# A nanobody against a helix-turn-helix protein

The starting design is a nanobody (VHH) that sits against a helix-turn-helix protein, reaching it mainly through CDR2 and CDR3. Every structure and binding effect described here is a computer prediction rather than a measurement.

Target sequence: MFKVLLNRDNLEKAMLRHNLSRKLLAKKIGITPSYLCRILNGKQAPTAAVRQTLLDYFKSYSFDDLFTIEENGDG

Starting nanobody: EVQLVESGGGLVQPGGSLRLSCAASGRTDSIALLGWFRQAPGKGRELVASINAIVGSTYYPDSVEGRFTISRDNAKRMVYLQMNSLRAEDTAVYYCAAAKYIEDADRPDYWGQGTQVTVSS

Modelled complex:
């Protein structure tokens, strides 16, 4: 089974280039800051709706730029 | 509070089309998610379309992708679901729903009363 996680390094770089704090990004895309923190830290997989919102917000980034696909398992 | 009222349901033959409407009223300025769910007899409710009211992003599960389109008219506080190429498995009660945050797409804060869609030959 696979899950889709945020690519933390790439999203943080995108946020720096757009002068976005975590709080400001969360507000601009309609999520809570705590949810953003959890998906950045890999503690929760972003939902499909959140993934699509991020792709539309960061239009110059592809799916593979923003996300990684990982197997469910130890590690 | 937010109130949601659906309309446009009915009986349609397979391959047909219907357009559902949802009128939103109340304090809608805090809503990030607007969407449509459906519940077939004996099953749970499932999301069939959502739109991010801040960014404009839409999402559809594979079962309806390419057949259903969500849209909204912000000035009229209306959300629409255009359903094309309808199949018997699309028979369900369809609900308009809303949430404050996109991460709550599976458990929206507000629900309409529902409108029946029946696809039958």
């Amino acid at each position: 089974m696979f899950k889709v996680l945020l690519n933390r390094d790439n999203l943080e770089k995108a946020m720096l280039r757009h002068n976005l704090s975590r709080k400001l990004l969360a507000k601009k895309i309609g999520i809570t800051p705590s949810y953003l923190c959890r998906i950045l830290n890999g503690k929760q997989a972003p939902t499909a709706a959140v993934r699509q919102t991020l792709l539309d917000y960061f239009k110059s980034y592809s799916f593979d730029d923003l996300f990684t696909i990982e197997e469910n398992g130890d590690g | 509070e937010v109130q949601l009222v659906e309309s446009g349901g009915g009986l349609v033959q397979p391959g047909g089309s219907l357009r559902l409407s949802c009128a939103a009223s109340g304090r809608t300025d805090s809503i990030a998610l607007l969407g449509w769910f459906r519940q077939a007899p004996g099953k749970g409710r499932e999301l069939v379309a959502s739109i991010n009211a801040i960014v404009g992003s839409t999402y559809y599960p594979d079962s309806v992708e390419g057949r259903f389109t969500i849209s909204r008219d912000n000035a009229k506080r209306m959300v629409y679901l255009q359903m094309n190429s309808l199949r018997a498995e699309d028979t369900a009660v369809y609900y308009c729903a809303a949430a404050k945050y996109i991460e709550d797409a599976d458990r929206p804060d507000y629900w309409g009363q529902g409108t029946q869609v029946t696809v039958s030959s």

Residues are numbered sequentially along each chain, not by an antibody scheme. Replacements are always in the binder.

The binder's CDR3 lies along a target loop. I102 makes a backbone hydrogen bond with target G30 and touches A49 and V50, Y101 rests on target I31 and T32, and E103 hydrogen-bonds to target T32 while leaning on I31 and Y35.

In CDR2, N52 hydrogen-bonds to target I29 and T53, and V55 rests against the same pair. The binder's S57 and Y59 face the target helix bearing A48, Q52, T53 and D56. From CDR1, A32 touches target G30.

## Round 1: Y101->F + I102->V

Q: What happens when CDR3 loses a hydroxyl and a methyl group?

A: Predicted affinity is higher, and both replacements are kept. F101 rests on target I31 and T32 as the tyrosine did, whose hydroxyl had no hydrogen bond to the target. V102 retains the backbone bond to target G30 and the contacts with A49 and V50, and now also nestles against G30. The smaller residue may fit more snugly, but neither replacement can be credited alone.

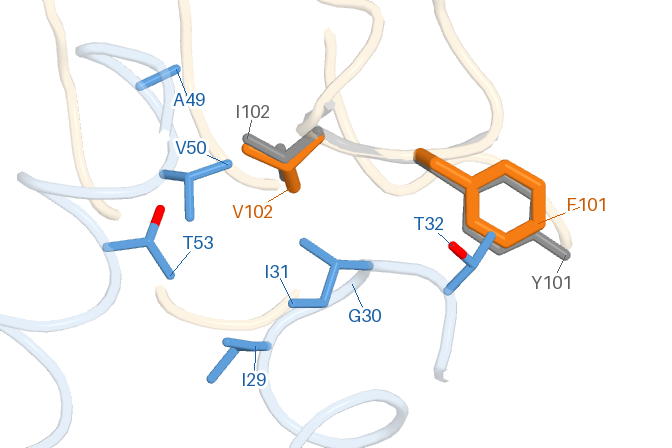
Y101->F + I102->V near target G30, I31, T32, A49 and V50, with old side chains in gray, new ones in orange and target residues in blue. Throughout, dashed lines are the polar contacts of just the one model drawn; the text follows the consensus of the predictions, so the two can differ.

## Round 2: V102->I + E103->S

Q: How does the design fare with isoleucine back at 102 and serine at 103?

A: The calculation strongly disfavors this pair and finds no reliable binding arrangement. Isoleucine was accommodated in the starting design, so suspicion falls on the serine, which is probably too short to reproduce the glutamate's hydrogen bonds to target T32.

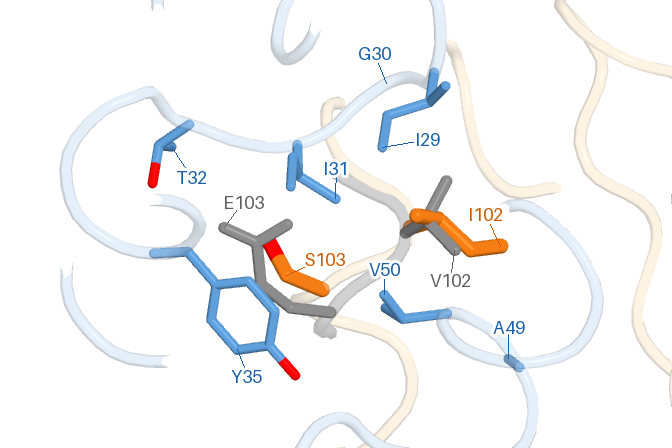
V102->I + E103->S beside target G30, I31, T32 and Y35.

## Round 3: Y59->F + A105->S

Q: What comes of removing a hydroxyl in CDR2 and adding one in CDR3?

A: The variant is superior by the score and becomes the best design so far. F59 lies against target A48 just as Y59 did, and a nonpolar ring plausibly suits that methyl side chain. S105 brushes target T47 and A49, where alanine brushed only A49. Such small differences do not clearly explain the gain.

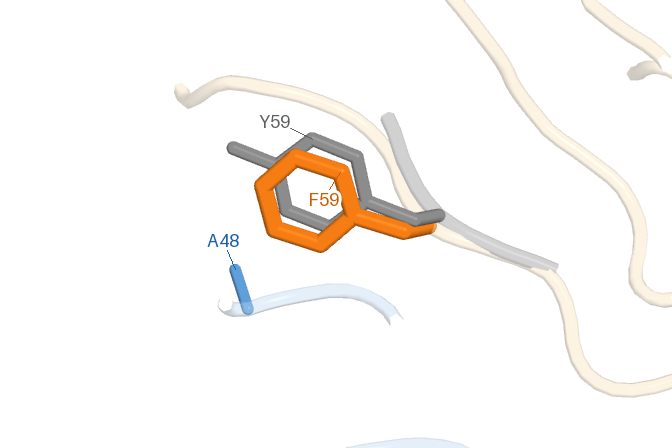
Y59->F next to target A48.

## Round 4: T58->K + V102->I + E103->S + S105->G

Q: How does the 102 and 103 pair behave alongside lysine at 58 and glycine at 105?

A: Predicted affinity is far lower. S103 only grazes target T32 and Y35, with the glutamate's hydrogen bonds gone. I102 gains a backbone bond to target T32 but leaves A49 and V50, and binder N52 loses its bond to target T53. Positions 58 and 105 had little contact to lose, so the damage probably starts with CDR3 shifting along the target loop.

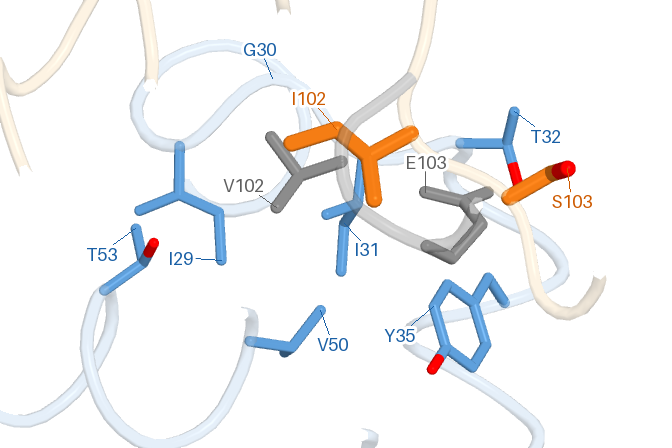
V102->I + E103->S among target G30, I31, T32, Y35 and V50.

## Round 5: K100->T + V102->I

Q: What does isoleucine at 102 do when paired with threonine at 100?

A: This variant is inferior by the score. T100 skims target G30 as the lysine did, and I102 keeps all the valine's contacts, so contacts do not account for the decline. The drop is milder than in rounds 2 and 4, which further implicates the loss of binder E103 there.

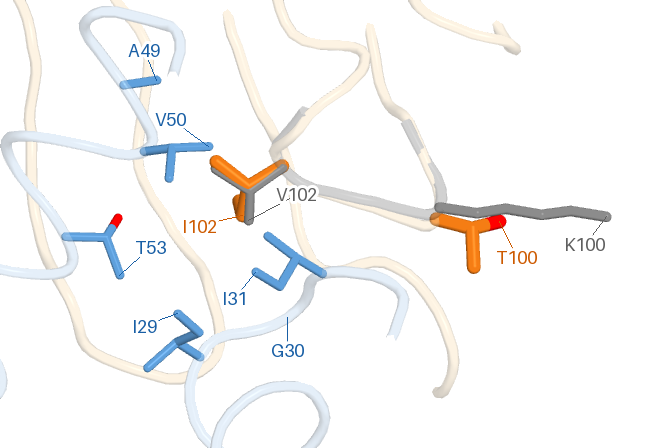
K100->T + V102->I near target G30, A49 and V50.

## Round 6: A32->I + S105->D

Q: What follows from a branched residue in CDR1 and an acid at 105?

A: The pair is computed to be very unfavorable. This is despite D105 settling against target T47 and A49 and hydrogen-bonding to the A49 backbone, where serine made only glancing contact. Binder I32 touches target G30 as alanine did. Crowding at 32 or the cost of shielding a charge from water could outweigh the new bond.

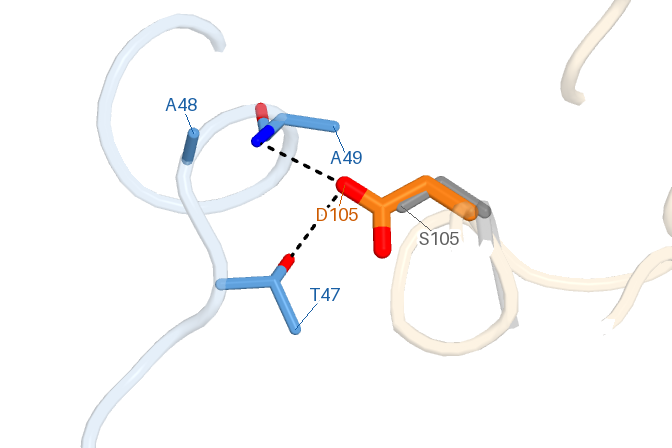
S105->D beside target T47, A48 and A49.

## Round 7: S57->Y + E103->S

Q: What if 57 grows into a tyrosine while 103 shrinks to a serine?

A: The calculation disfavors this heavily, and the binder cannot be placed with confidence. The replacements remove side chains that hydrogen-bond in separate regions, S57 to target D56 and E103 to target T32. Serine at 103 has accompanied large drops before, so the tyrosine's share is unknown.

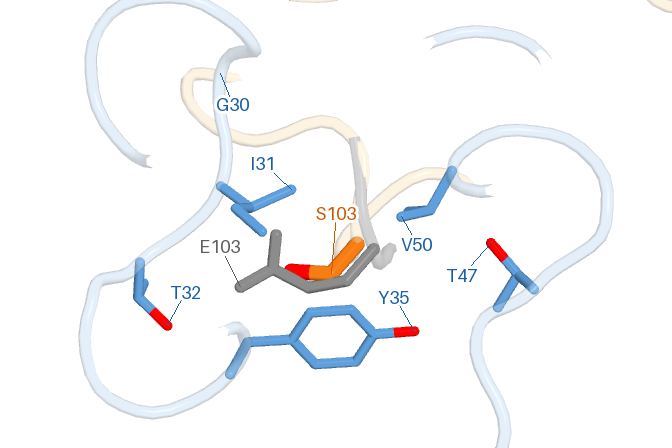
E103->S facing target I31, T32 and Y35.

## Round 8: A32->M + S50->D

Q: How do methionine at 32 and aspartate at 50 compare with the small residues there?

A: They are far inferior by the score. Binder M32 still meets target G30, binder D50 grazes target A49 as the serine did, and S57 slips off target T53. As in round 6, a larger residue at 32 arrives together with an acid near target A49, so either could be responsible.

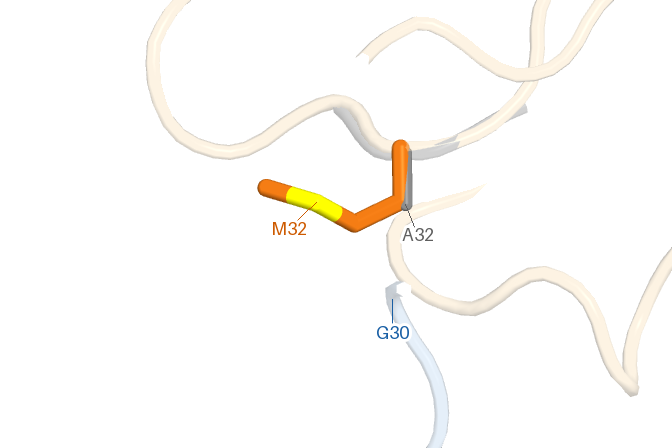
A32->M against target G30.

## Round 9: F101->Y + E103->W

Q: What is the effect of tyrosine at 101 with tryptophan at 103?

A: Predicted affinity falls sharply, and no dependable complex emerges. Tyrosine already sat against target I31 and T32 in the starting design, making tryptophan the likelier cause. Its bulky ring cannot accept hydrogen bonds from target T32 as a carboxylate can.

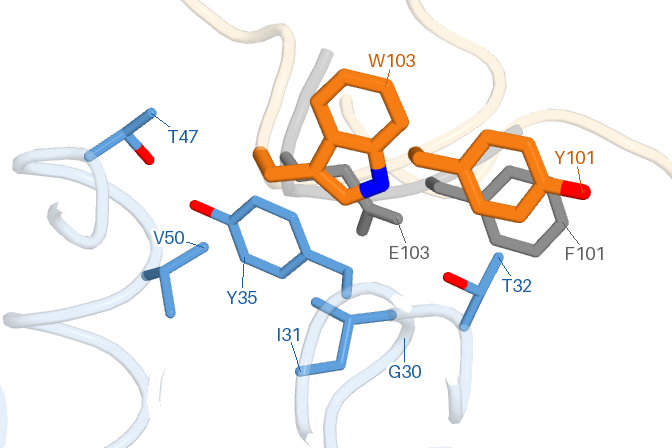
F101->Y + E103->W by target I31, T32 and Y35.

## Round 10: K100->N + E103->F

Q: How does phenylalanine at 103 fare together with asparagine at 100?

A: The combination is strongly disfavored by the calculation, with the binder's position left uncertain. K100 had only a faint contact with target G30. Phenylalanine might seem a match for target I31 and Y35, but it has no polar group for T32, which is probably the greater loss.

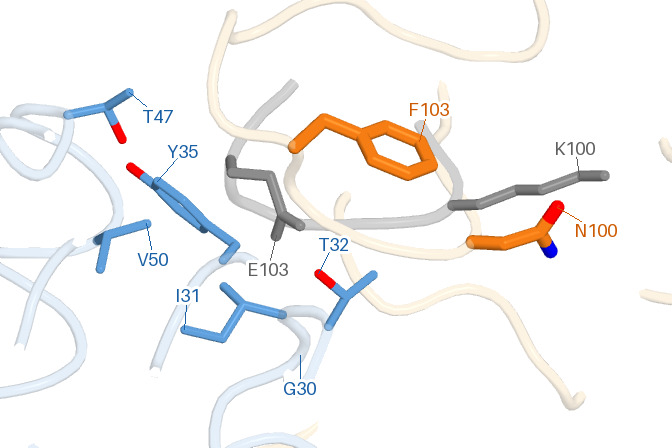
K100->N + E103->F near target G30, I31, T32 and Y35.

## Round 11: S50->A + S105->Y

Q: What happens when these two serines become alanine and tyrosine?

A: Predicted affinity is lower. Binder A50 gives up a light touch on target A49, while Y105 leans on target T47 and no longer reaches A49. Again, closer contact from position 105 comes without an overall benefit, although the alanine may contribute to the decline.

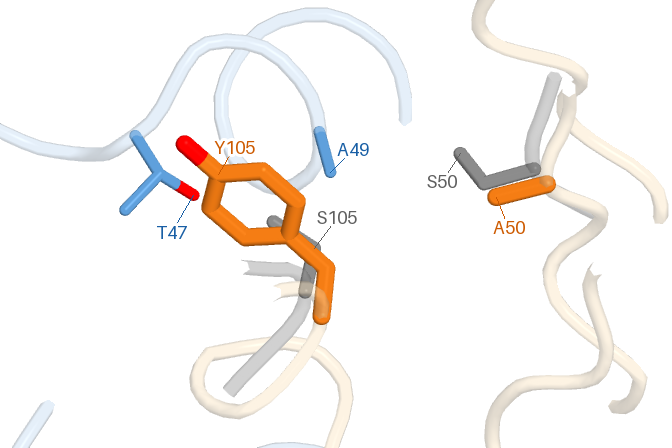
S50->A + S105->Y beside target T47 and A49.

## Round 12: A32->Y + S57->T + E103->P + S105->F

Q: What results from replacements across all three CDRs?

A: The set is computed to be highly unfavorable, and it yields no trustworthy binding geometry. Proline removes the carboxylate that bonded to target T32 and restricts the CDR3 backbone. Rings at 32 and 105 add bulk, and threonine adds a branch near target D56. Their effects cannot be separated.

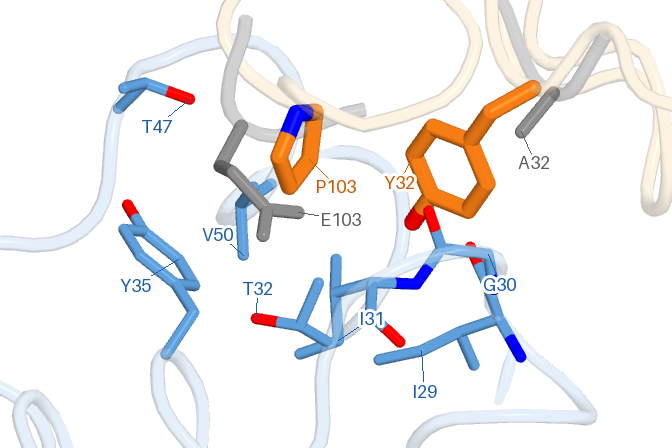
A32->Y + E103->P laid onto the earlier design's pose, near target G30, I31, T32 and Y35.

## Round 13: I54->R + T58->K + F59->V + S105->G

Q: What do three CDR2 replacements and a glycine at 105 bring?

A: The calculation favors them, and all four carry forward in the best design so far. R54 settles against target I29, where isoleucine only skimmed the stretch from K27 to G30. V59 reaches target A49 and Q52 as well as A48, perhaps because a compact side chain lets the helix come closer. K58 just brushes target Q52, and G105 makes no lasting contact. The closer fit at 54 and 59 is a plausible source of the gain, though neither is tested alone.

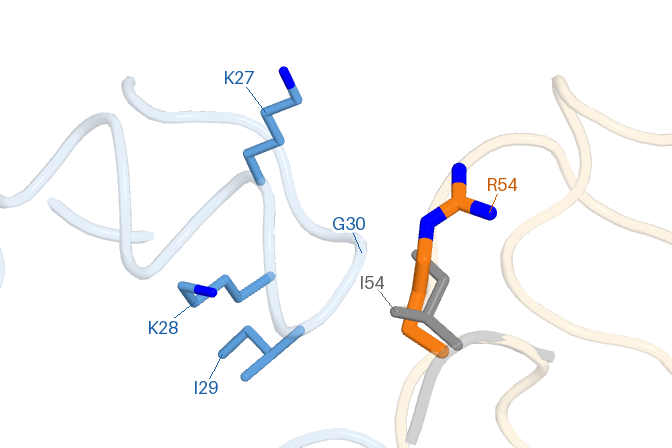
I54->R alongside target K27, K28, I29 and G30.

## Round 14: K58->R + F101->L

Q: How do two conservative replacements, one basic and one hydrophobic, compare?

A: By the score, the variant is inferior. R58 stays at the fringe near target Q52, L101 keeps the contacts with target I31 and T32, and binder S57 even gains a bond to the target Q52 backbone. The contacts leave the decline unexplained, though a flat ring may cover the loop better than leucine.

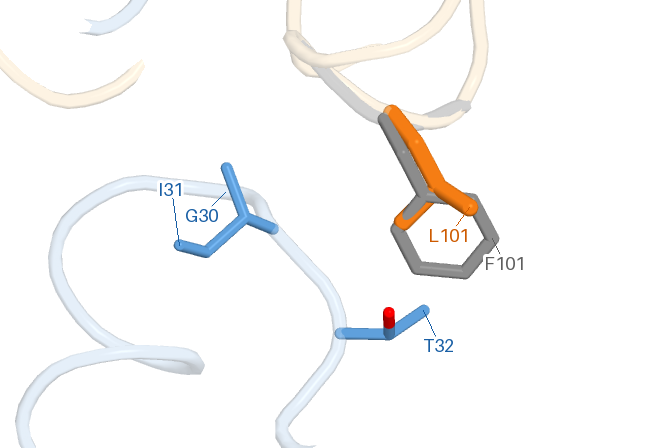
F101->L over target G30, I31 and T32.

## Round 15: V55->P + S57->R + K100->H + E103->K

Q: What if the charge at 103 is reversed, along with replacements at 55, 57 and 100?

A: Predicted affinity is much lower, and the model cannot settle on a placement. Lysine cannot accept the hydrogen bonds that E103 took from target T32. CDR2 simultaneously loses the valine that lay against target I29, T53 and D56 and the serine bonded to D56, so both halves of the interface are probably disturbed.

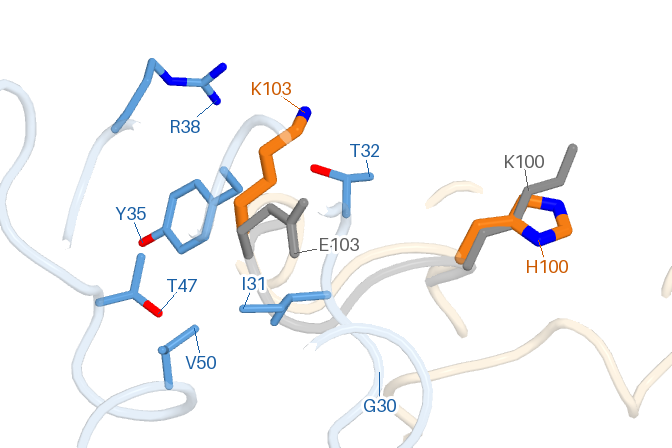
K100->H + E103->K laid onto the earlier design's pose, near target G30, T32, Y35 and R38.

## Round 16: V55->Y + V102->L

Q: What does enlarging both of these valines do?

A: The result is far inferior by the score. Y55 reaches target Y57 and bonds to the D56 backbone but abandons I29. L102 keeps its backbone bond to target G30, yet shifts its packing from G30 toward I31 and T53. Binder R54 also loses target I29, and F101 loses target I31, suggesting that the extra bulk displaces neighbors.

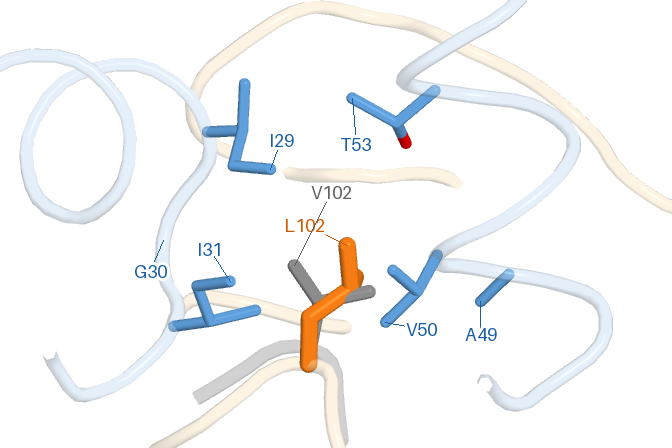
V102->L among target G30, I31, A49, V50 and T53.

## Round 17: K58->Q + F101->S

Q: How does the design respond to neutral polar residues at 58 and 101?

A: The calculation strongly disfavors the change and gives no convincing bound structure. K58 was marginal to the interface, so the likelier cause is serine, which is too small and polar to replace the ring covering target I31 and T32.

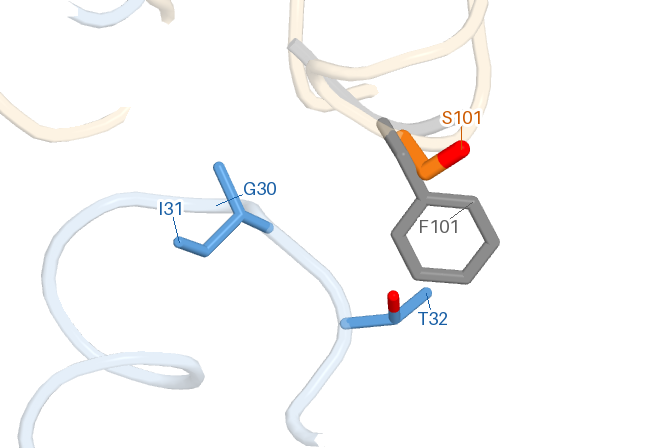
F101->S laid onto the earlier design's pose, by target G30, I31 and T32.

## Round 18: S57->L + F101->Y

Q: What comes of leucine at 57 with tyrosine restored at 101?

A: This pair is computed to be very unfavorable. Y101 keeps the ring's contacts, but L57 cannot make the serine's hydrogen bond to target D56 and loses touch with T53. Binder N52 and V55 also lose target T53, and V59 loses target A48. The leucine appears to pry CDR2 away from the helix.

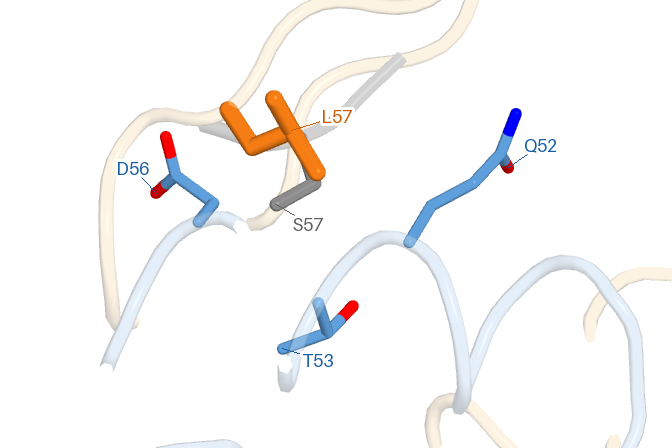
S57->L facing target Q52, T53 and D56.

## What this target wants from a binder

The overall best design comes from round 13. It differs from the start by I54->R + T58->K + Y59->V + Y101->F + I102->V + A105->G. Its predicted affinity is far higher than that of the starting design, and its interface is modelled with confidence.

Final nanobody: EVQLVESGGGLVQPGGSLRLSCAASGRTDSIALLGWFRQAPGKGRELVASINARVGSKVYPDSVEGRFTISRDNAKRMVYLQMNSLRAEDTAVYYCAAAKFVEDGDRPDYWGQGTQVTVSS

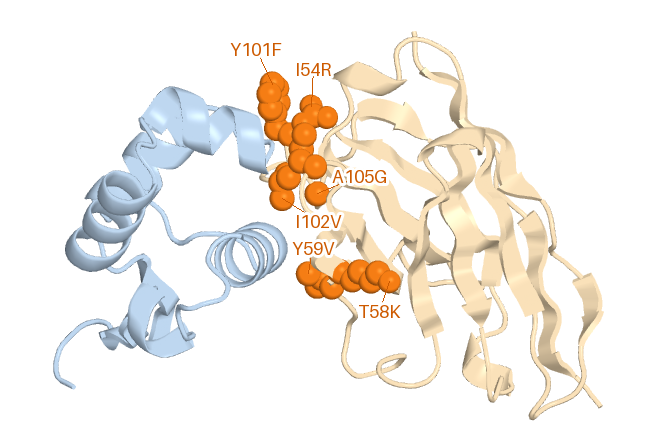
The whole final complex, with the target in pale blue, the binder in pale orange and side chains that differ from the start as orange spheres.

In CDR3, the predictions favor phenylalanine at 101 over target I31 and T32, a compact valine at 102 with its backbone bonded to target G30, and glutamate at 103 hydrogen-bonding to target T32. Every variant lacking that glutamate fares far worse in the calculation, although each also carries other replacements.

In CDR2, they favor keeping N52 bonded to target I29 and T53, a small hydrophobic residue at 55, and serine at 57 bonded to target D56. Arginine at 54 and valine at 59 extend the packing, though their support comes only as part of a group.

The predictions argue against added bulk at binder positions 32, 55, 57 and 102, a small polar residue at 101, and acids near target A49. Position 105 seems best left small. Throughout, preserving the close fit and existing hydrogen bonds is favored over reaching for new contacts with larger side chains.